# Antibody Fv variants against a DUF6590 domain-containing protein

The target was a DUF6590 domain-containing protein from Pleosporineae, with this sequence: MARIFMTPWTEPGGSSGDPFTKTARFVVVKPGHSFSVCLRISTYSGQATTKPGVAAHQHAAIILQGSQVVLHEKGERLSKQPIEIKVEEADIDVSAMSRINFAKPYTVEHNVKVRRIGRVVGDSVKRLERYFAESLGFTKLPSESP

Starting Fv, with VH and VL each numbered sequentially from its own first residue: VH: EVQLQQSGPELVQPGASVKISCKTSGYTFTDIDIHWVKQSHGKSLEWIGGIDPYDSNASYKQSFKDKATLTVDKSSSTAYMELNSLTSEDSAVYYCATSSFDYWGQGTLVTVSA VL: DILLTQSPAILSVSPGERVSFSCRASQSVDDELHWFQQRINGSPRLLIEFAKIRESGIPSRFSGSGSGTDFTLTINSVESEDIADYYCQQTGFKEKTFGSGTKLEIK

The two are predicted to dock like this:
């Protein structure tokens, strides 16, 4: 299930210590009963994976269906194929610098209010699942079983 | 279990149309695109197109744009392919498959008689 | 259009032999290359996805390798149930394409 949503999200303040809140965008990669496992979409302040400390090989570009990948002009290299999405809500922009991080999953509780953005589409659903499984050391995500 | 059950064989005359159904079960119909594939006797597989059942958006191989029409019925979890203006070159087995091609229908034989 | 050229057209081998199927793409498809088996009167069956990842329930004697333009499907020790046609498929572009196929025969 590959729905995309946004929600206010509180971040640690780093060395300054004060937490802050900004809107975060998430893709659901494993829905659950009370929470979902999600991956985050970020532009890294417009730097994409050229931001210092960001591992480009852990990321894929997020693009609108039918669009082409736009690499950051400071020599960005991406080894993963792009993840195509459809935006299902009006007035939502998706930056060409949008990147999904497969190495850093989040849990998002179902009691959190979210605004829907859209969904991952087409061949990208299989890519999304594959890249997430690989980040966890699997060839495929384990199915739920007794 | 995911299953795709196709409608039965069709014997049709040149110039007619045929509509093949692909009834799905075992998953949420709107979550997975449905693709269609042609296989002429003794020949390879040829992709026709795919449809997103959530919003009915379809894409087609260029050579099938004027031949095939893909539709869905959400209420019955069924995908359809209509082939128009049939000729003997359209005689083939036609398959539906899920978008990762991991589940396939049993195939529908279409025979266009001279 | 992305052409997938499979060779040879026919493989004829004895049981227990190792066989390899070749698929060459006219352009790079990265790892978006998949392998299918089709037994007589059957539907295609996905064997290997993304060049190397064995589908659930597929015997370990099947393996895949390659990336870019040159891909190989290998059966380590052929069994009589492996009599079938084998196809490669690319999904790296909008229009999906299948290879011409290789027929496996058992002597």
């Amino acid at each position: 299930m590959a729905r995309i949503f946004m929600t206010p999200w509180t971040e640690p303040g780093g060395s300054s210590g004060d937490p802050f809140t900004k809107t975060a965008r998430f893709v659901v990669v494993k829905p659950g009963h009370s929470f979902s496992v999600c991956l985050r979409i970020s532009t890294y302040s417009g730097q994409a994976t050229t931001k210092p400390g960001v591992a480009a090989h852990q990321h894929a570009a997020i693009i609108l269906q039918g669009s082409q990948v736009v690499l950051h002009e400071k020599g960005e290299r991406l080894s993963k194929q792009p993840i195509e999405i459809k935006v299902e809500e009006a007035d939502i922009d998706v930056s060409a610098m949008s990147r999904i991080n497969f190495a850093k999953p989040y849990t998002v509780e179902h009691n959190v209010k979210v605004r829907r953005i859209g969904r991952v589409v087409g061949d990208s659903v299989k890519r999304l699942e594959r890249y997430f499984a690989e980040s966890l050391g699997f060839t495929k995500l384990p199915s739920e079983s007794p | 279990e995911v299953q795709l059950q196709q409608s039965g064989p069709e014997l049709v005359q040149p110039g007619a149309s045929v509509k093949i159904s692909c009834k799905t079960s075992g998953y949420t119909f709107t979550d997975i695109d449905i693709h269609w594939v042609k296989q002429s006797h003794g020949k390879s597989l040829e992709w026709i197109g795919g449809i997103d059942p959530y919003d009915s958006n379809a894409s087609y191989k260029q050579s099938f744009k004027d031949k095939a029409t893909l539709t869905v019925d959400k209420s019955s979890s069924t995908a359809y392919m209509e082939l128009n203006s049939l000729t003997s070159e359209d005689s083939a087995v036609y398959y539906c498959a899920t978008s990762s091609f991991d589940y396939w229908g049993q195939g529908t034989l279409v025979t266009v008689s001279a | 259009d992305i052409l997938l050229t499979q060779s040879p057209a026919i493989l004829s081998v004895s049981p227990g032999e190792r066989v390899s199927f070749s698929c060459r793409a006219s352009q790079s498809v990265d790892d978006e290359l998949h392998w299918f088996q089709q037994r007589i009167n059957g539907s295609p069956r996905l064997l290997i996805e993304f060049a190397k990842i064995r589908e659930s329930g597929i015997p370990s004697r099947f393996s895949g390798s390659g990336s870019g333009t040159d891909f190989t499907l290998t059966i380590n020790s052929v069994e009589s149930e492996d009599i079938a046609d084998y196809y490669c498929q690319q999904t790296g572009f909008k229009e999906k394409t299948f290879g011409s196929g290789t027929k496996l025969e058992i002597k």

All structures and effects on binding here were computed rather than measured, with each outcome reflecting how a predicted interface was rated.

Trial 1. VH D52N and VL F50Y were made together in the starting design. VH D52, in CDR-H2, had formed salt bridges with target K86 and R119, while VL F50, in CDR-L2, had rested against target K126 and R130. The double mutant was predicted to bind worse, and the starting design remained the current lead. The variant could not be placed on the target with confidence, so its contacts were unknown. Asparagine keeps the shape of aspartate without its charge, which could be costly beside two basic residues, but this trial alone could not separate the two mutations.

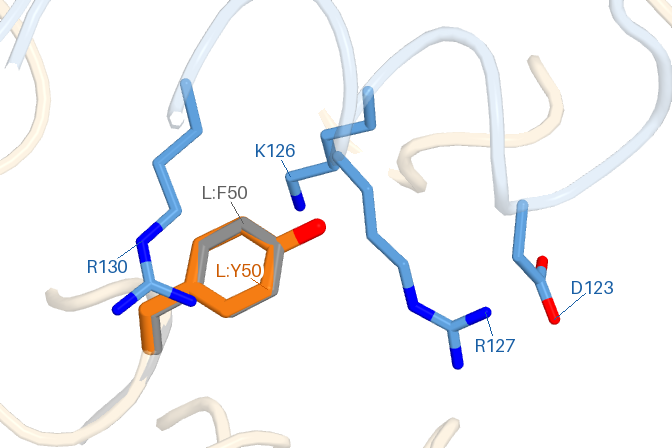
VL F50Y, with the variant laid onto the earlier design's pose, showing the old side chain in gray, the new one in orange and target D123, K126, R127 and R130 in blue. These views use one predicted model apiece and draw its polar contacts as dashes; the text follows the consensus of the predictions, so the two can differ.

Trial 2. VH D31Y replaced a CDR-H1 aspartate that had only grazed target M1. The mutation was predicted to weaken binding and was not kept. No reliable model of the complex emerged, and so faint an original contact did not explain the result. The loss of a negative charge or the added bulk of the ring may have contributed.

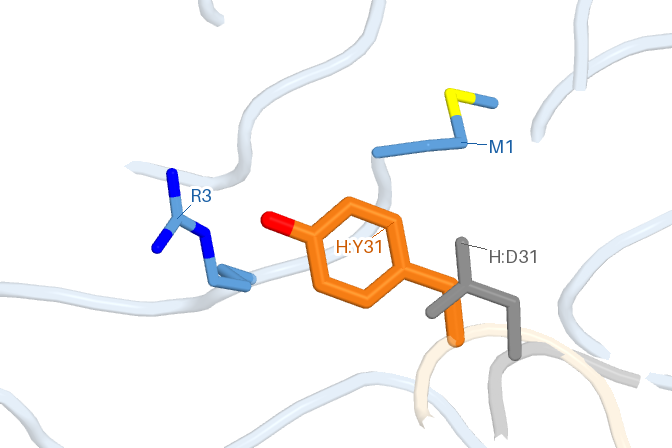
VH D31Y, shown with target M1 and R3.

Trial 3. VH S100D put an acidic side chain into CDR-H3, where the serine had lain against target K126 and made a backbone hydrogen bond to it. This variant was predicted to bind worse than the current lead, so the serine stayed. Its position on the target was too uncertain for contacts to be assigned. An aspartate near a lysine looks favorable on charge alone, but this spot may have had too little room for a larger side chain.

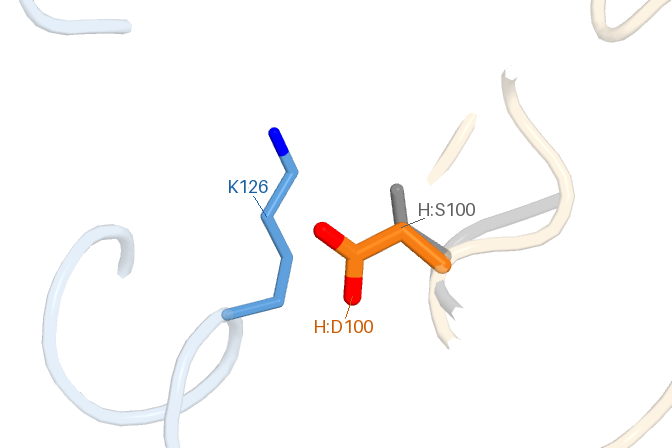
VH S100D beside target K126.

Trial 4. VH N57D changed a CDR-H2 asparagine that had made only marginal contact with target Q65 and K86. It was predicted to strengthen binding, and the variant became the current lead. The new aspartate formed a salt bridge with target K86, a strand residue that VH D52 and VH D55 had already engaged in the starting design. Because asparagine and aspartate are almost the same size, the gain probably came from the charge, which turned a glancing contact into an ion pair.

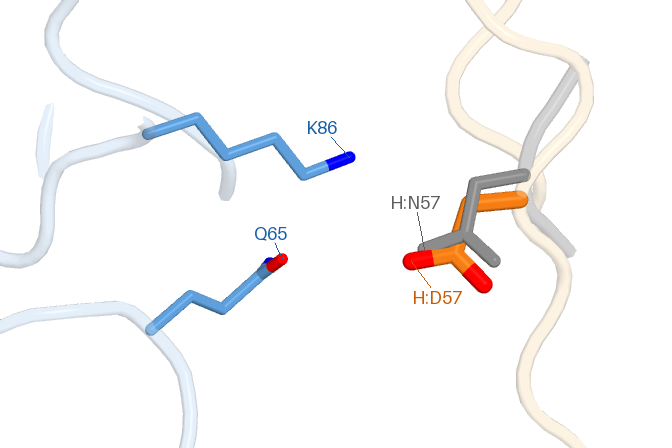
VH N57D, shown with target Q65 and K86.

Trial 5. VH Y54N and VH D55I altered adjacent positions in CDR-H2. The tyrosine had packed against target E88 and R119, and the aspartate had made salt bridges with target K86 and R119. Together the mutations were predicted to weaken binding greatly, and neither was carried forward. No dependable pose was obtained. A hydrophobic isoleucine cannot pair with basic residues, which was one plausible cause, although the loss of the tyrosine's packing could also have played a part.

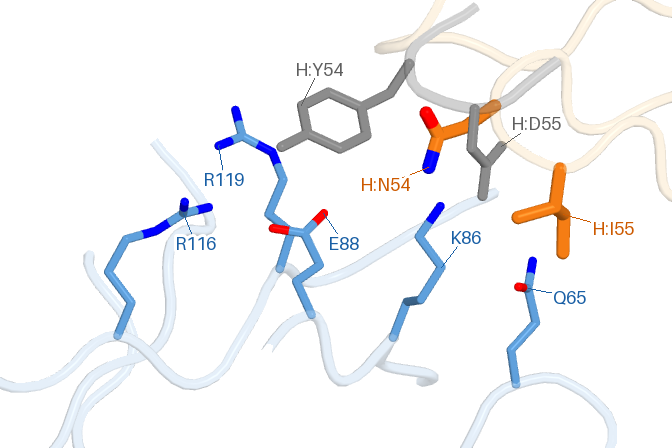
VH Y54N and VH D55I, with target Q65, K86, E88, R116 and R119.

Trial 6. VL F50Y was made by itself, at the phenylalanine that lay against target K126 and R130. The variant was predicted to bind about as well as the current lead, which therefore kept its phenylalanine. The tyrosine rested on the same two helix residues, suggesting that the ring did the work and the hydroxyl added little. Lysine and arginine have long aliphatic stems on which either ring can sit. The result also pointed to VH D52N as the likelier cause of the loss in trial 1, although that mutation was never tested alone.

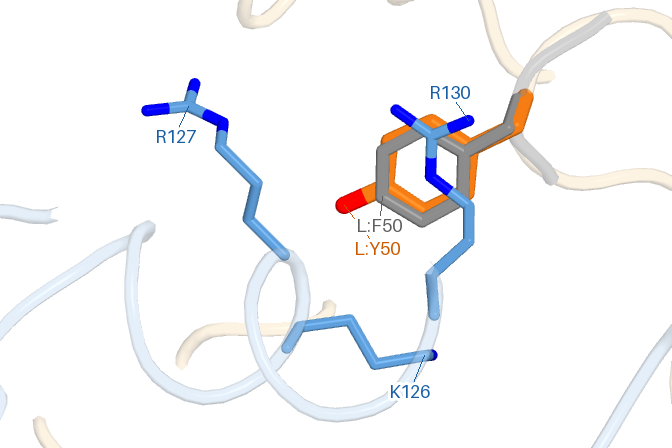
VL F50Y, shown with target K126, R127 and R130.

Trial 7. VH D57Q exchanged the aspartate that paired with target K86 for a longer, neutral amide. Binding was predicted to weaken, and VH D57 was retained. The glutamine still reached target K86, but with a hydrogen bond in place of the salt bridge. Both asparagine and glutamine had now fared worse than aspartate here, which supported the inference that the position needed a negative charge and that polarity alone was a poor substitute.

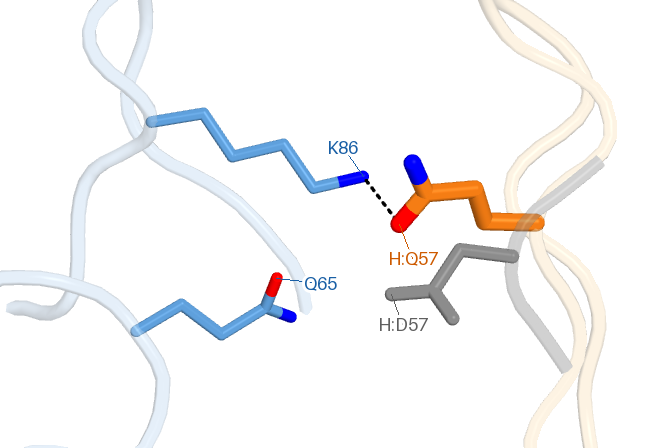
VH D57Q, with target Q65 and K86.

Trial 8. VH S100G removed the side chain of the CDR-H3 serine, which in the model of the current lead only brushed target K126. The glycine variant was predicted to bind better and took over as the current lead. Glycine itself had just as little contact with target K126, but nearby VH D102 gained a salt bridge to that lysine. The benefit therefore seemed indirect: the smaller, more flexible residue may have let the loop settle where its aspartate could reach the target.

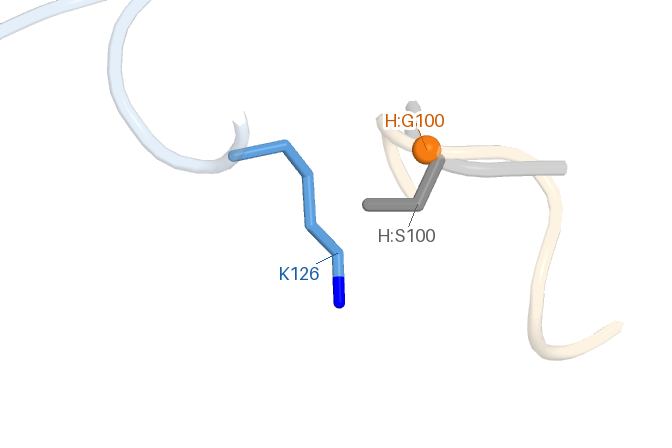
VH S100G beside target K126.

Trial 9. VL E32Q replaced a CDR-L1 glutamate that had formed a salt bridge with target R127, a helix residue. The mutation was predicted to weaken binding, leaving the current lead unchanged. Glutamine held on to the arginine through a hydrogen bond. As the two side chains are nearly identical in shape, the missing charge was the likely cause, much as in trial 7.

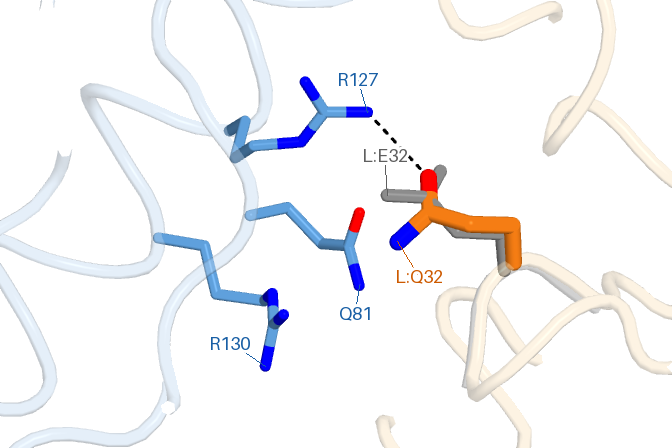
VL E32Q, shown with target Q81, R127 and R130.

Trial 10. VL F50D and VL S56Y were combined in CDR-L2. The phenylalanine had packed against target K126 and R130, whereas the serine had scarcely reached target K140. This variant was predicted to bind far worse and was set aside. VL D50 formed a salt bridge with target R130, as did the framework residue VL E49, but VL D31 lost its own bridge to that arginine. VL Y56 made no more than passing contact with target K140. The rearranged ion pairs may have failed to make up for the lost aromatic packing, though a penalty from the new tyrosine could not be excluded.

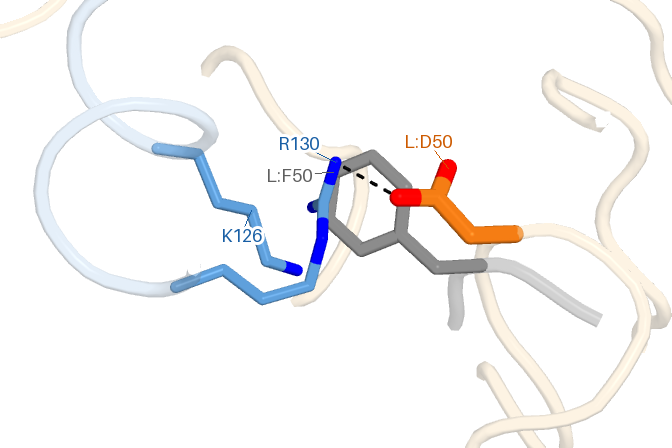
VL F50D, with target K126 and R130.

Trial 11. VH G100Q and VL F50H changed two residues facing the same part of the target. The glycine had lightly touched target K126, and the phenylalanine had lain against target K126 and R130. The pair was predicted to weaken binding sharply, so the current lead stood. The complex was modelled with too little confidence to read new contacts from it. Glutamine may have crowded CDR-H3, and the smaller, more polar histidine ring may have packed less well, but the loss could not be assigned to either one.

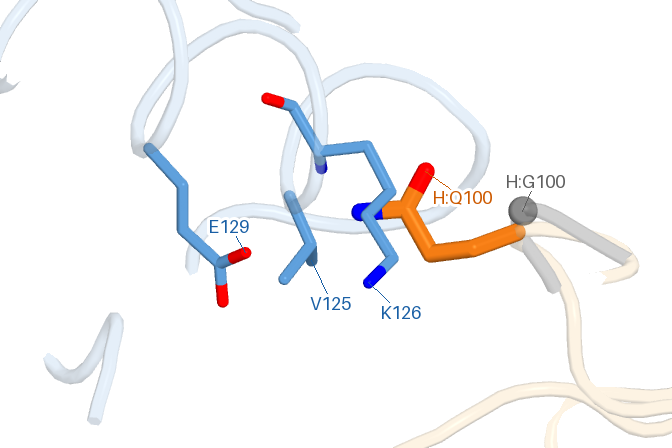
VH G100Q, with the variant laid onto the earlier design's pose and target V125, K126 and E129 drawn.

Trial 12. VH Y54K was paired with VL D30A. In the current lead, the CDR-H2 tyrosine had packed against target E88 and R119 and hydrogen-bonded to target R116, while the CDR-L1 aspartate had hydrogen-bonded to target Q81. The double mutant was predicted to bind better, and it became the current lead with both mutations. VH K54 formed a salt bridge with target E88 and still lay against target R119, although its positive charge came close to those of target R116 and R119. VL A30 hardly contacted target Q81. The new ion pair plausibly outweighed the repulsion and the lost hydrogen bonds, but neither mutation was tested alone, so the gain could be credited only to the pair.

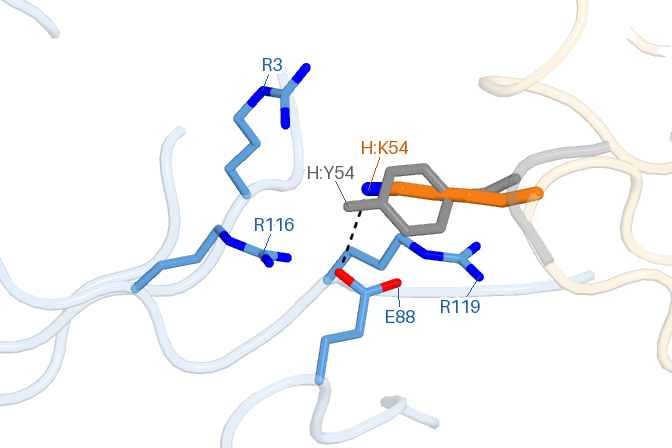
VH Y54K, shown with target R3, E88, R116 and R119.

Trial 13. VL K96Y replaced the CDR-L3 lysine that had made a salt bridge with target D123. Weaker binding was predicted, and the lysine was kept. The tyrosine packed against target D123 and hydrogen-bonded to it, and VH S99 gained a hydrogen bond to the same residue. These neutral contacts apparently served the carboxylate less well than an opposite charge had.

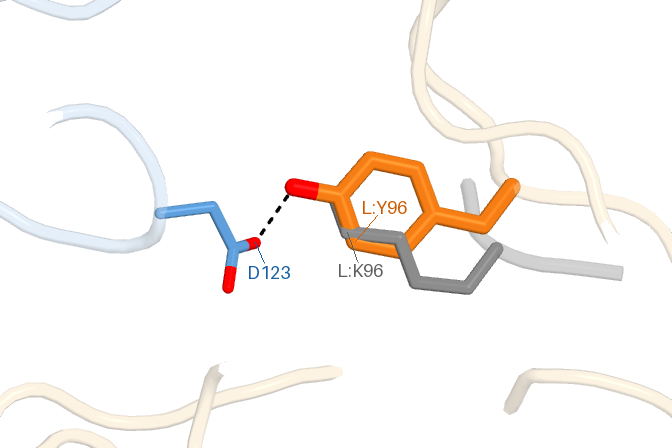
VL K96Y beside target D123.

Trial 14. VH D55Y put an aromatic ring in place of the CDR-H2 aspartate that bridged to target K86 and R119. The variant was predicted to bind worse and did not replace the current lead. The tyrosine lay against target K86 and E88 and made a hydrogen bond to the latter. Beyond the aspartate's own salt bridges, those from VH D52 to target K86 and from VH K54 to target E88 were also lost, and VL D31 ended up near the like-charged target E134. The bulky neutral residue probably disturbed the wider network of charges around CDR-H2, a reading consistent with trial 5.

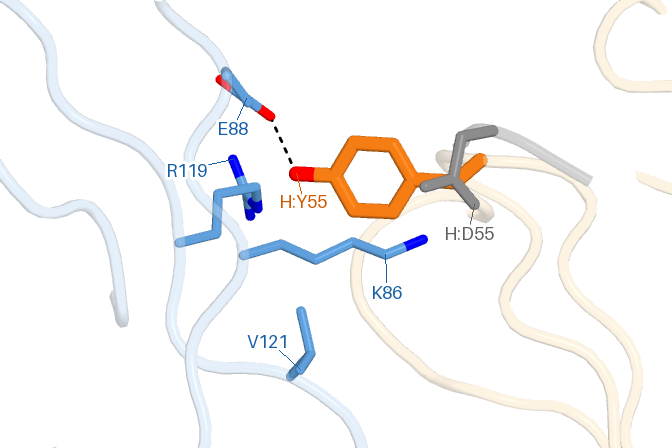
VH D55Y, with target K86, E88, R119 and V121.

Trial 15. VH G100Y and VL F50W enlarged two residues at once. The glycine had made minimal contact with target K126, and the phenylalanine had rested on target K126 and R130. The combination was predicted to weaken binding, and neither mutation was adopted. VH Y100 packed against target V125 and K126, while VL W50 spread across target K126, R127, R130 and Y131. VL E49 gained a salt bridge with target K126, and VL I53 came to rest on target R130. However, the salt bridges from VH K54 to target E88, VH D102 to target K126 and VL D31 to target R130 all disappeared. The extra bulk seemed to have added packing at the expense of more useful ion pairs, though the share of each mutation was unknown.

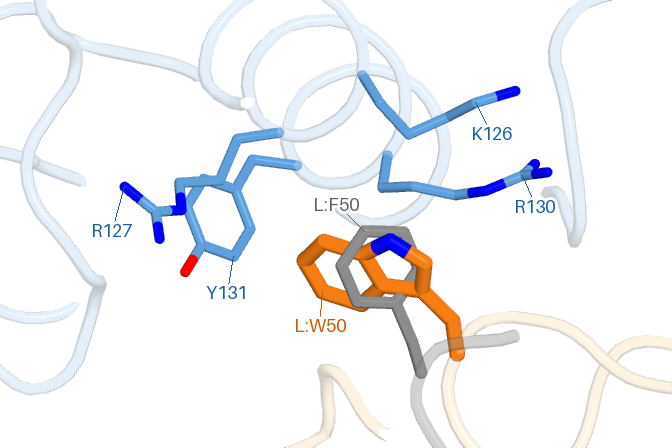
VL F50W, shown with target K126, R127, R130 and Y131.

The highest-ranked design was the variant from trial 12, which carried VH Y54K, VH N57D, VH S100G and VL D30A. It was predicted to bind far better than the starting design, and its interface was modelled with confidence.

Final sequence: VH: EVQLQQSGPELVQPGASVKISCKTSGYTFTDIDIHWVKQSHGKSLEWIGGIDPKDSDASYKQSFKDKATLTVDKSSSTAYMELNSLTSEDSAVYYCATSGFDYWGQGTLVTVSA VL: DILLTQSPAILSVSPGERVSFSCRASQSVADELHWFQQRINGSPRLLIEFAKIRESGIPSRFSGSGSGTDFTLTINSVESEDIADYYCQQTGFKEKTFGSGTKLEIK

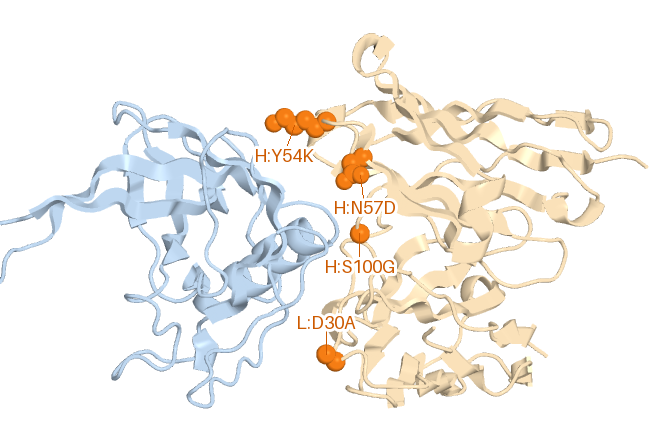
The whole final complex, with the target in pale blue, the binder in pale orange and the side chains that differ from the start as orange spheres.

Overall, the predictions favored a binder that met this mostly basic site with precisely placed acids. Aspartates at VH 52, 55 and 57 surrounded target K86, and the first two also engaged target R119. On the helical part of the site, VH D102 paired with target K126, VL E32 with target R127 and VL D31 with target R130, while VL E49 and VL E55 reached target K140 in a loop. Among all these acids, single mutations supported the need for charge at VH 55, VH 57 and VL 32. The target's own acidic residues were best met by lysines: VL K96 for target D123 and, on the evidence of a double mutant, VH K54 for target E88.

The predictions also favored phenylalanine or tyrosine at VL 50 to lie against target K126 and R130, glycine at VH 100, and aspartate over tyrosine at VH 31. They argued against trading salt bridges for hydrogen bonds or extra packing, against placing anything bulky at VH 100, and against adding an acid merely because a basic target residue was nearby.